Engineer: The target is sheep mitochondrial steroidogenic acute regulatory protein.

Target sequence: EDSLYSDQELAYIQQGEEAMQRALGILKDQEGWKKESRQVNGDEVLSKVIPDVGKVFRLEVVVDQPMERLYEELVERMEAMGEWNPSVKEIKVLQKIGKDTIITHELAAEAAGNLVGPRDFVSVRCTKRRGSMCVLAGTATLYEEMPQQKGVIRAEHGPTCMVLRPLAGSPSRTKLTWLLSIDLKGWLPKTIINQVLSQTQVDFANHLRKRLESCPALEARC

Starting binder: LYFFFDSDDDDDDDEDEALFKSLSPSIQKLVVRELAQLLYFFSSGGYNPSKEEQDELVDKILSQ

The predicted pose of the binder on its target:
Amino acid sequence: EDSLYSDQELAYIQQGEEAMQRALGILKDQEGWKKESRQVNGDEVLSKVIPDVGKVFRLEVVVDQPMERLYEELVERMEAMGEWNPSVKEIKVLQKIGKDTIITHELAAEAAGNLVGPRDFVSVRCTKRRGSMCVLAGTATLYEEMPQQKGVIRAEHGPTCMVLRPLAGSPSRTKLTWLLSIDLKGWLPKTIINQVLSQTQVDFANHLRKRLESCPALEARC
Amino acid sequence: LYFFFDSDDDDDDDEDEALFKSLSPSIQKLVVRELAQLLYFFSSGGYNPSKEEQDELVDKILSQ
Repeated sequence: EDSLYSDQELAYIQQGEEAMQRALGILKDQEGWKKESRQVNGDEVLSKVIPDVGKVFRLEVVVDQPMERLYEELVERMEAMGEWNPSVKEIKVLQKIGKDTIITHELAAEAAGNLVGPRDFVSVRCTKRRGSMCVLAGTATLYEEMPQQKGVIRAEHGPTCMVLRPLAGSPSRTKLTWLLSIDLKGWLPKTIINQVLSQTQVDFANHLRKRLESCPALEARC
Repeated sequence: LYFFFDSDDDDDDDEDEALFKSLSPSIQKLVVRELAQLLYFFSSGGYNPSKEEQDELVDKILSQ
């Protein structure tokens, strides 16, 4: 009947929704955030240590684009990648479950050198619209058809999300909040990893702005 | 598999940092570049950092 989902599919849906609630809860708790950097343009990165997760990073930026444009770039392009070219080994959608839930595999074999080996991620992701905002969340999961690959370290996203909302009083602009948690596994210097993660959030914001400016509307895409 | 940086469980954070600091400057630069390539990729949906971004990050991290 309306239970068109297997028990396994229902478990993934619930796991994604629970990951979303956990990530939003972390963002809602205003205590304990340490400022890592503030850019001249106002972009800000903060961090916090969460028990059982480790150090998480939080990017706060305003993008001079409407929320729908960010949603198109961040959500729809990812979902289309697995459908358009399934032979691409960088990011694949392994399964779509209902309207809001996907299982993804991310592999960075070509980005890794000989000192820090290749990593991959298997994640459940949940995307929901909630009133005037969009939330894209995810966390590491197990997917039987994508087990540990030989020679690749299975890394883990911790609780992660992006929250997009129109900037109050200026709905052509978007407030983006990005909670990031990555455990690369292995024997790696955490202070170096954390400095790189902090900088990657700053650079992500600028690259996102550049991409949005080069293709400002979906109907205007090339 | 990359043995220098493969640890499942650790109370060894100080040892990881000490190991990194014991590497030659050229090896430290390579480690930072490889970490940047991985973390940019996974953080940015497949984006690879430019050579200039890698150089700037290496200088920032290793000049402290």

Analyst: All structures and effects on binding here are computed, not measured.

Engineer: What comes of mutating the binder's tyrosine 2 to arginine and serine 43 to leucine?

Analyst: Predicted binding is about the same, so the start remains our reference, the design each round builds on. Leu43 reaches beyond target Trp178 to Leu180, Ile182 and Thr200, while Arg2 loses tyrosine's contacts with target Asn114, Gly117 and Pro118. The effects may cancel.

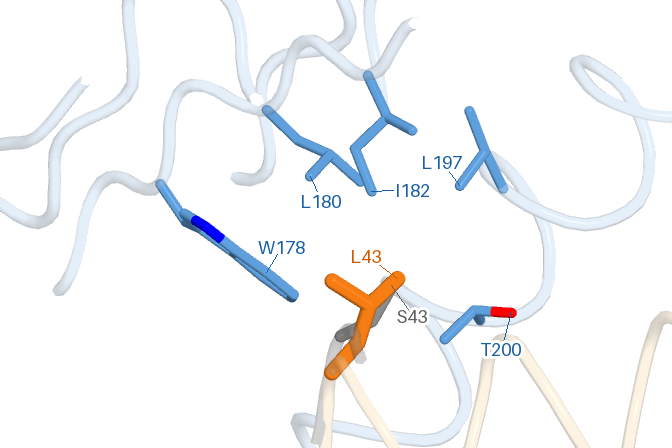
Serine 43 to leucine, old side chain gray and new orange, with target Trp178, Leu180 and Thr200 in blue. Only one of the repeated predictions is pictured each time, with dashes for its possible hydrogen bonds; the discussion ignores those that don't recur across predictions.

Engineer: And glutamate 17 to valine with phenylalanine 41 to alanine?

Analyst: That is predicted to diminish binding greatly. Glu17 hydrogen-bonded to target Lys190 and Thr191, and Phe41 lay against target Glu90, Ile91, Leu107 and Ala108. Either loss could matter, but the variant cannot be placed reliably.

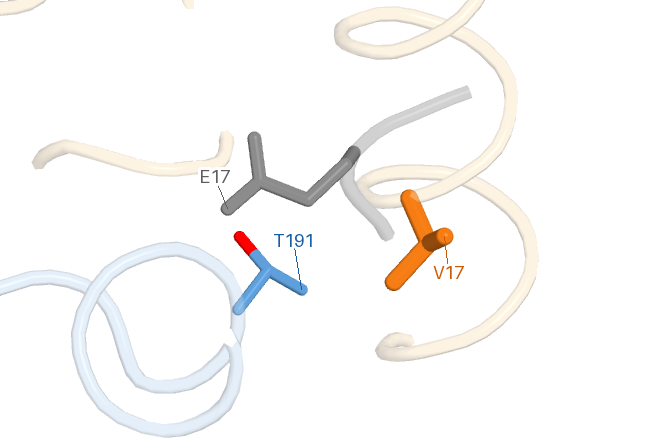
Glutamate 17 to valine, with target Thr191.

Engineer: What about serine 7 to aspartate?

Analyst: Predicted binding diminishes sharply. Position 7 leaves target Trp187 and the binder shifts. Another negative charge in an already acidic stretch may disturb the loop.

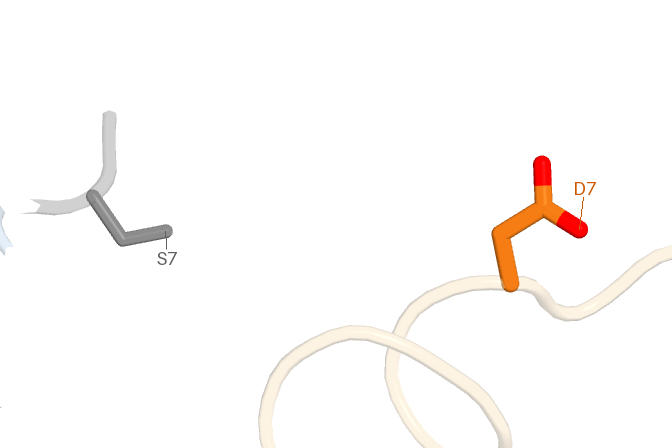
Serine 7 to aspartate in close-up.

Engineer: Phenylalanine 42 to alanine, with serine 43 to valine?

Analyst: Binding is expected to hold steady. Ala42 keeps target Phe121 but loses Glu106, Leu107, Ala108 and Arg119. Val43 adds packing against target Leu180 and Thr200, perhaps compensating for the missing ring.

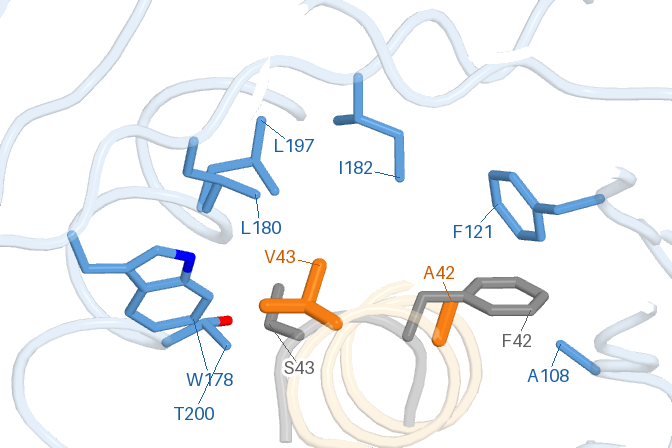
Phenylalanine 42 to alanine and serine 43 to valine, with target Phe121, Trp178 and Thr200.

Engineer: How does tyrosine 47 to serine fare?

Analyst: It is predicted to diminish binding severely, and no dependable pose emerges. Tyr47 both rested against target His207 and hydrogen-bonded to it; serine is probably too short to do either.

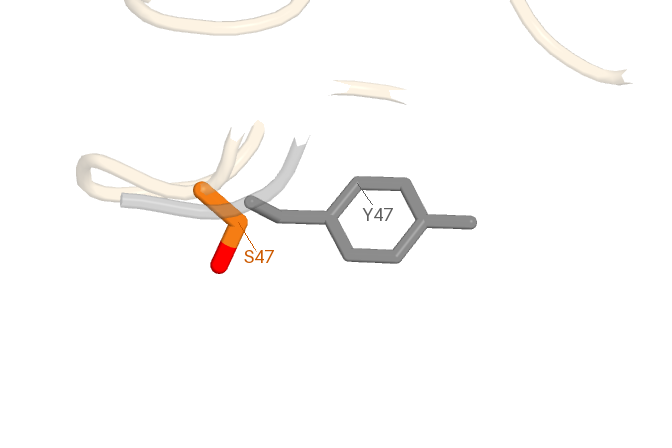
Tyrosine 47 to serine in close-up.

Engineer: Leucine 35 to isoleucine, plus tyrosine 40 to serine?

Analyst: Together they diminish predicted binding. Ser40 loses the hydrogen bond to target Asp203 and only grazes Thr200. Ile35, branching nearer the backbone, trades target Val116 and Ile192 for Val196. Either mutation could be responsible.

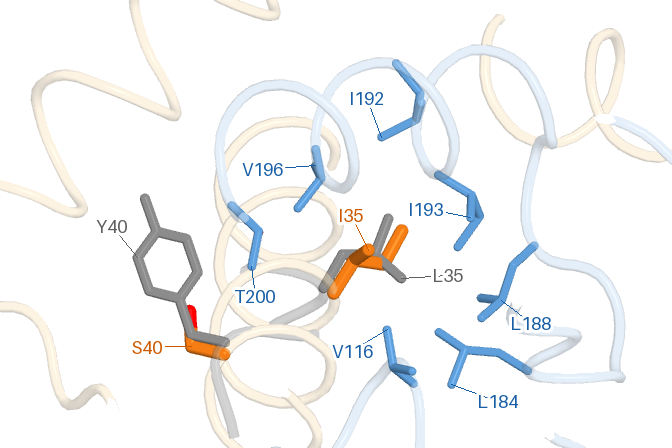
Leucine 35 to isoleucine and tyrosine 40 to serine, with target Leu188, Ile193 and Thr200.

Engineer: What does aspartate 16 to asparagine do?

Analyst: It is predicted to boost binding slightly, and this becomes the reference. Asn16 keeps target Trp187 and Leu188, adds Pro189, and hydrogen-bonds to the Trp187 backbone. Its amide can donate a hydrogen bond where aspartate cannot, which may explain the gain.

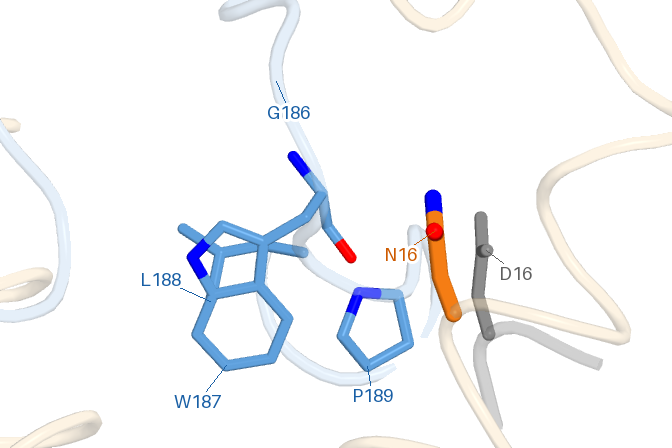
Aspartate 16 to asparagine, with target Trp187, Leu188 and Pro189.

Engineer: Now leucine 23 to methionine and phenylalanine 42 to isoleucine?

Analyst: Binding is predicted to diminish. Met23 still meets target Trp187, but Ile42 retains only target Phe121, and binder Asn16 loses its new hydrogen bond. Isoleucine probably covers less surface than the ring, though this round does not isolate it.

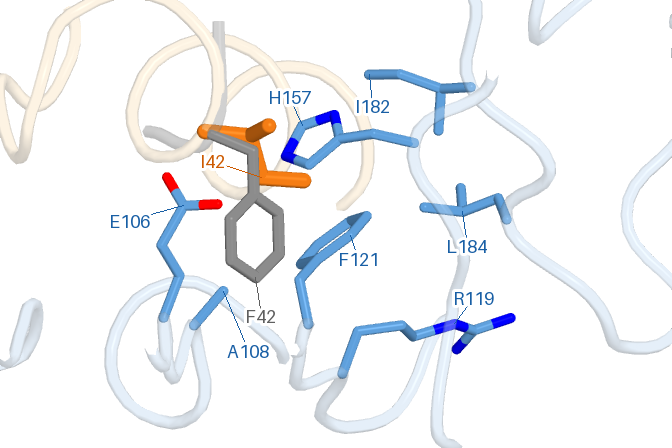
Phenylalanine 42 to isoleucine, with target Glu106, Arg119 and Phe121.

Engineer: Glutamate 34 to asparagine, together with leucine 38 to isoleucine?

Analyst: This pair is expected to diminish binding. Glu34 hydrogen-bonded to the target backbone at Asn114, Leu115 and Val116; the shorter, neutral asparagine keeps only the Leu115 bond. Position 38 also moves from target Arg119 and Leu184 to Ala109 and Val116, so the cost may be shared.

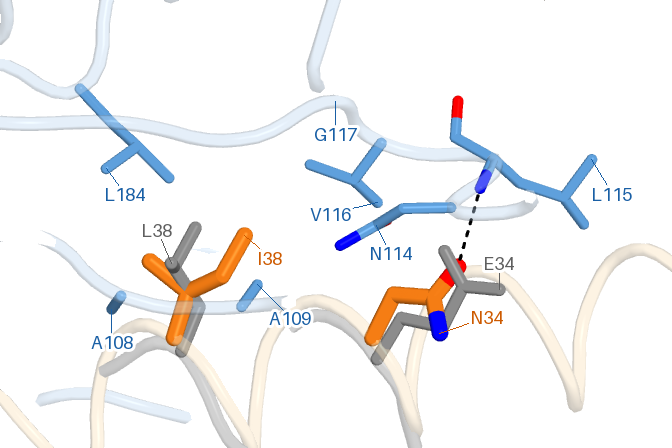
Glutamate 34 to asparagine and leucine 38 to isoleucine, with target Asn114, Leu115 and Val116.

Engineer: What about phenylalanine 20 to tryptophan and leucine 30 to phenylalanine?

Analyst: Modelled binding diminishes greatly. Both positions keep their partners, and Trp20 adds target Leu188, yet the binder shifts. The larger rings may crowd the target's loops, but their contacts alone don't explain the loss.

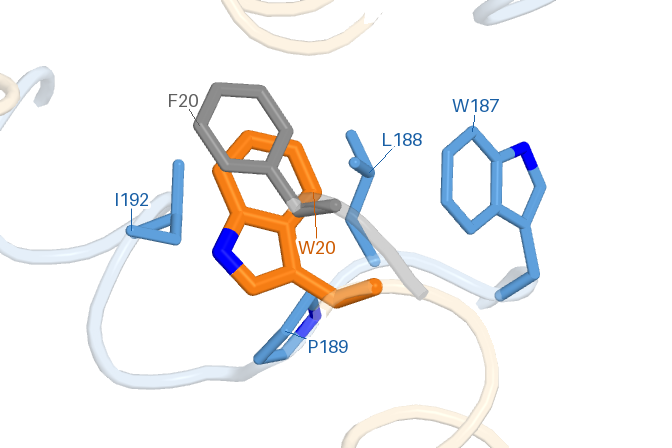
Phenylalanine 20 to tryptophan, with target Trp187, Pro189 and Ile192.

Engineer: And aspartate 6 to asparagine?

Analyst: No real change is predicted, so the reference stands. Neither side chain makes lasting contact with the target from this loop.

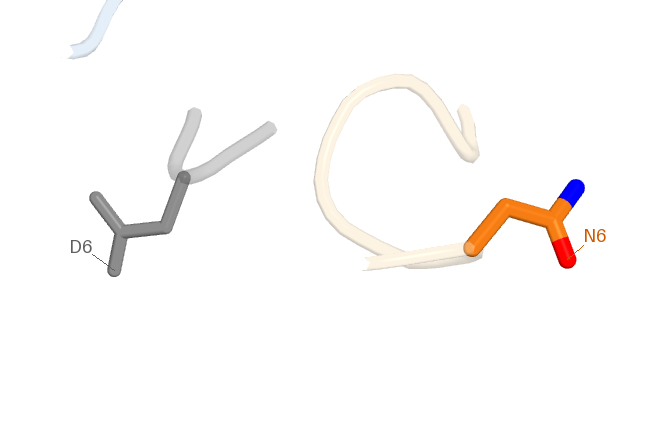
Aspartate 6 to asparagine in close-up.

Engineer: Suppose aspartate 6 to asparagine comes with serine 44 to glutamate?

Analyst: That is predicted to boost binding, and both enter the reference. Ser44 only brushed the target's helix, whereas the longer Glu44 lies against target Phe204 and His207, hydrogen-bonding to His207 and the Phe204 backbone. Since Asn6 alone was neutral, Glu44 probably supplies the gain.

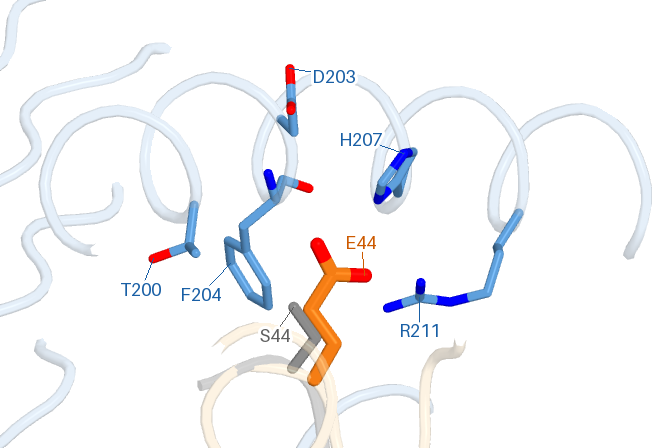
Serine 44 to glutamate, with target Phe204 and His207.

Engineer: Leucine 35 to phenylalanine, with phenylalanine 41 to methionine?

Analyst: Computed binding diminishes steeply, and the binder's placement becomes uncertain. Leu35 sat among target Leu188, Ile192, Ile193 and Val196, where a ring may not fit. Met41 also removes a flat aromatic face from the target's strands around Leu107.

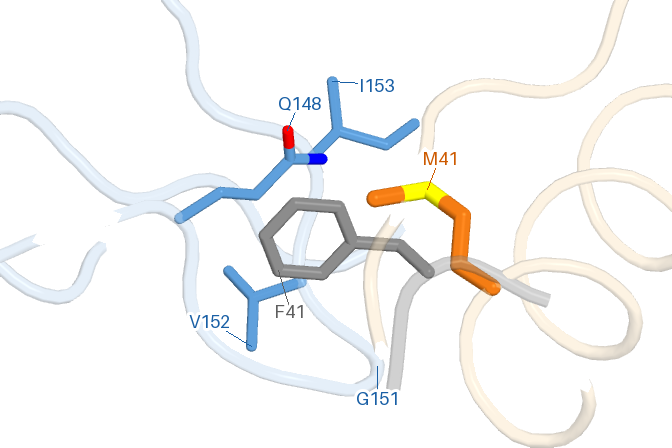
Phenylalanine 41 to methionine, with target Gln148, Val152 and Ile153.

Engineer: How about isoleucine 27 to tryptophan?

Analyst: It leaves predicted binding about level and is not kept. Either side chain merely skims target Leu115, so the extra bulk seems to find little use.

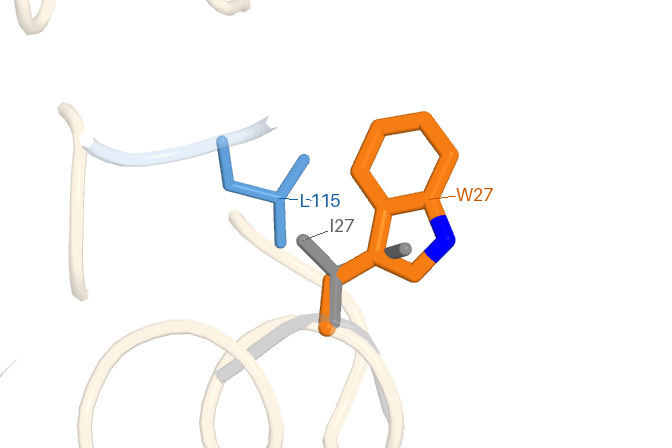
Isoleucine 27 to tryptophan, with target Leu115.

Engineer: Aspartate 11 to glycine and serine 43 to valine?

Analyst: A boost in binding is predicted, and both join the reference. Val43 stays against target Trp178 and replaces serine's hydrogen bond to Thr200 with packing, plausibly suiting this largely nonpolar patch. Position 11 has no stable contact before or after, but removing its charge could also contribute.

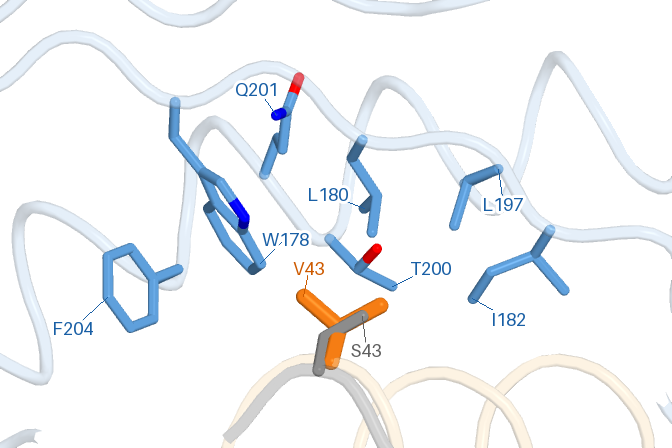
Serine 43 to valine, with target Trp178 and Thr200.

Engineer: What follows from glutamate 44 to isoleucine and tyrosine 47 to threonine?

Analyst: They are predicted to diminish binding. Ile44 still lies along the target's helix, but Thr47 disengages and the pose shifts. Both positions lose their hydrogen bonds to target His207, a likely cost.

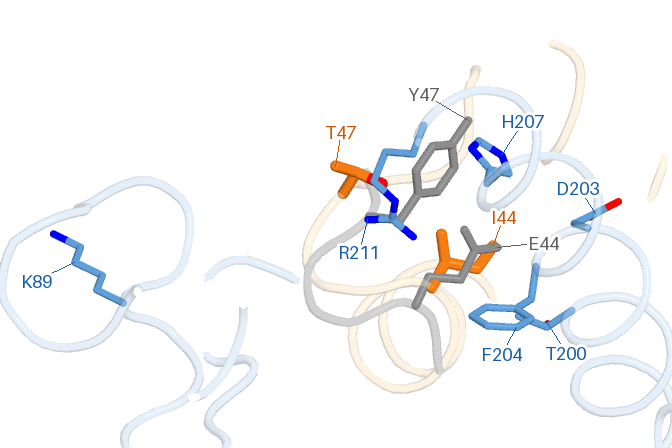
Glutamate 44 to isoleucine and tyrosine 47 to threonine, with target Phe204, His207 and Arg211.

Engineer: And glutamate 44 to methionine with lysine 60 to arginine?

Analyst: Expected binding barely changes, so the reference stays. The binder shifts and Met44 lacks glutamate's hydrogen bonds. Arg60 keeps the bond to target Gln199 and adds a salt bridge to target Asp203, which may offset that loss.

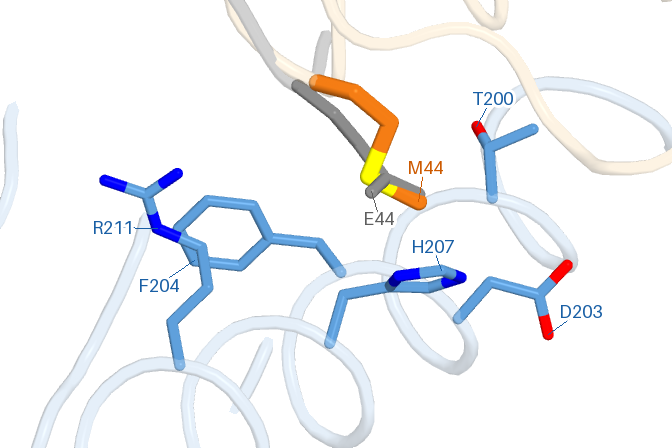
Glutamate 44 to methionine, with target Asp203, Phe204 and His207.

Engineer: Which design is best overall?

Analyst: The one carrying Asn6, Gly11, Asn16, Val43 and Glu44, which together are predicted to boost binding greatly over the start.

Its sequence: LYFFFNSDDDGDDDENEALFKSLSPSIQKLVVRELAQLLYFFVEGGYNPSKEEQDELVDKILSQ

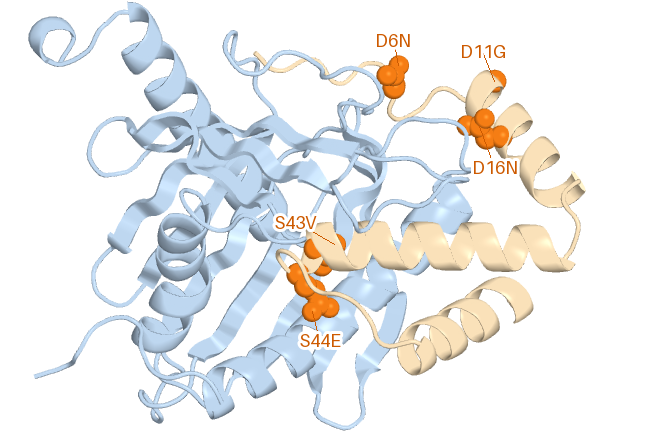
The whole final complex, target pale blue and binder pale orange, with side chains that differ from the start as orange spheres.

Engineer: What does this target want from a binder?

Analyst: The predictions favor a nonpolar face on the binder's second helix. Leu35, Leu38 and Leu39 meet the target around Leu184 and Val196, aromatic Phe41 and Phe42 cover its strands near Leu107, and compact Val43 sits by target Trp178.

They also favor hydrogen bonds around that face: Glu34 to the target's backbone around Leu115, Tyr40 to target Asp203, and Glu44 and Tyr47 to target His207. On the first helix, an amide at 16, glutamate at 17 and phenylalanine at 20 engage the target from Trp187 to Ile192.

The clearest things to avoid are aspartate at 7 and serine at 47. Paired mutations also argue, less directly, against bulkier residues at 20, 30 and 35, shorter ones at 17, 34 and 40, and removing the ring at 41. Losing the ring at 42 is tolerated in one pairing only, alongside added packing at 43.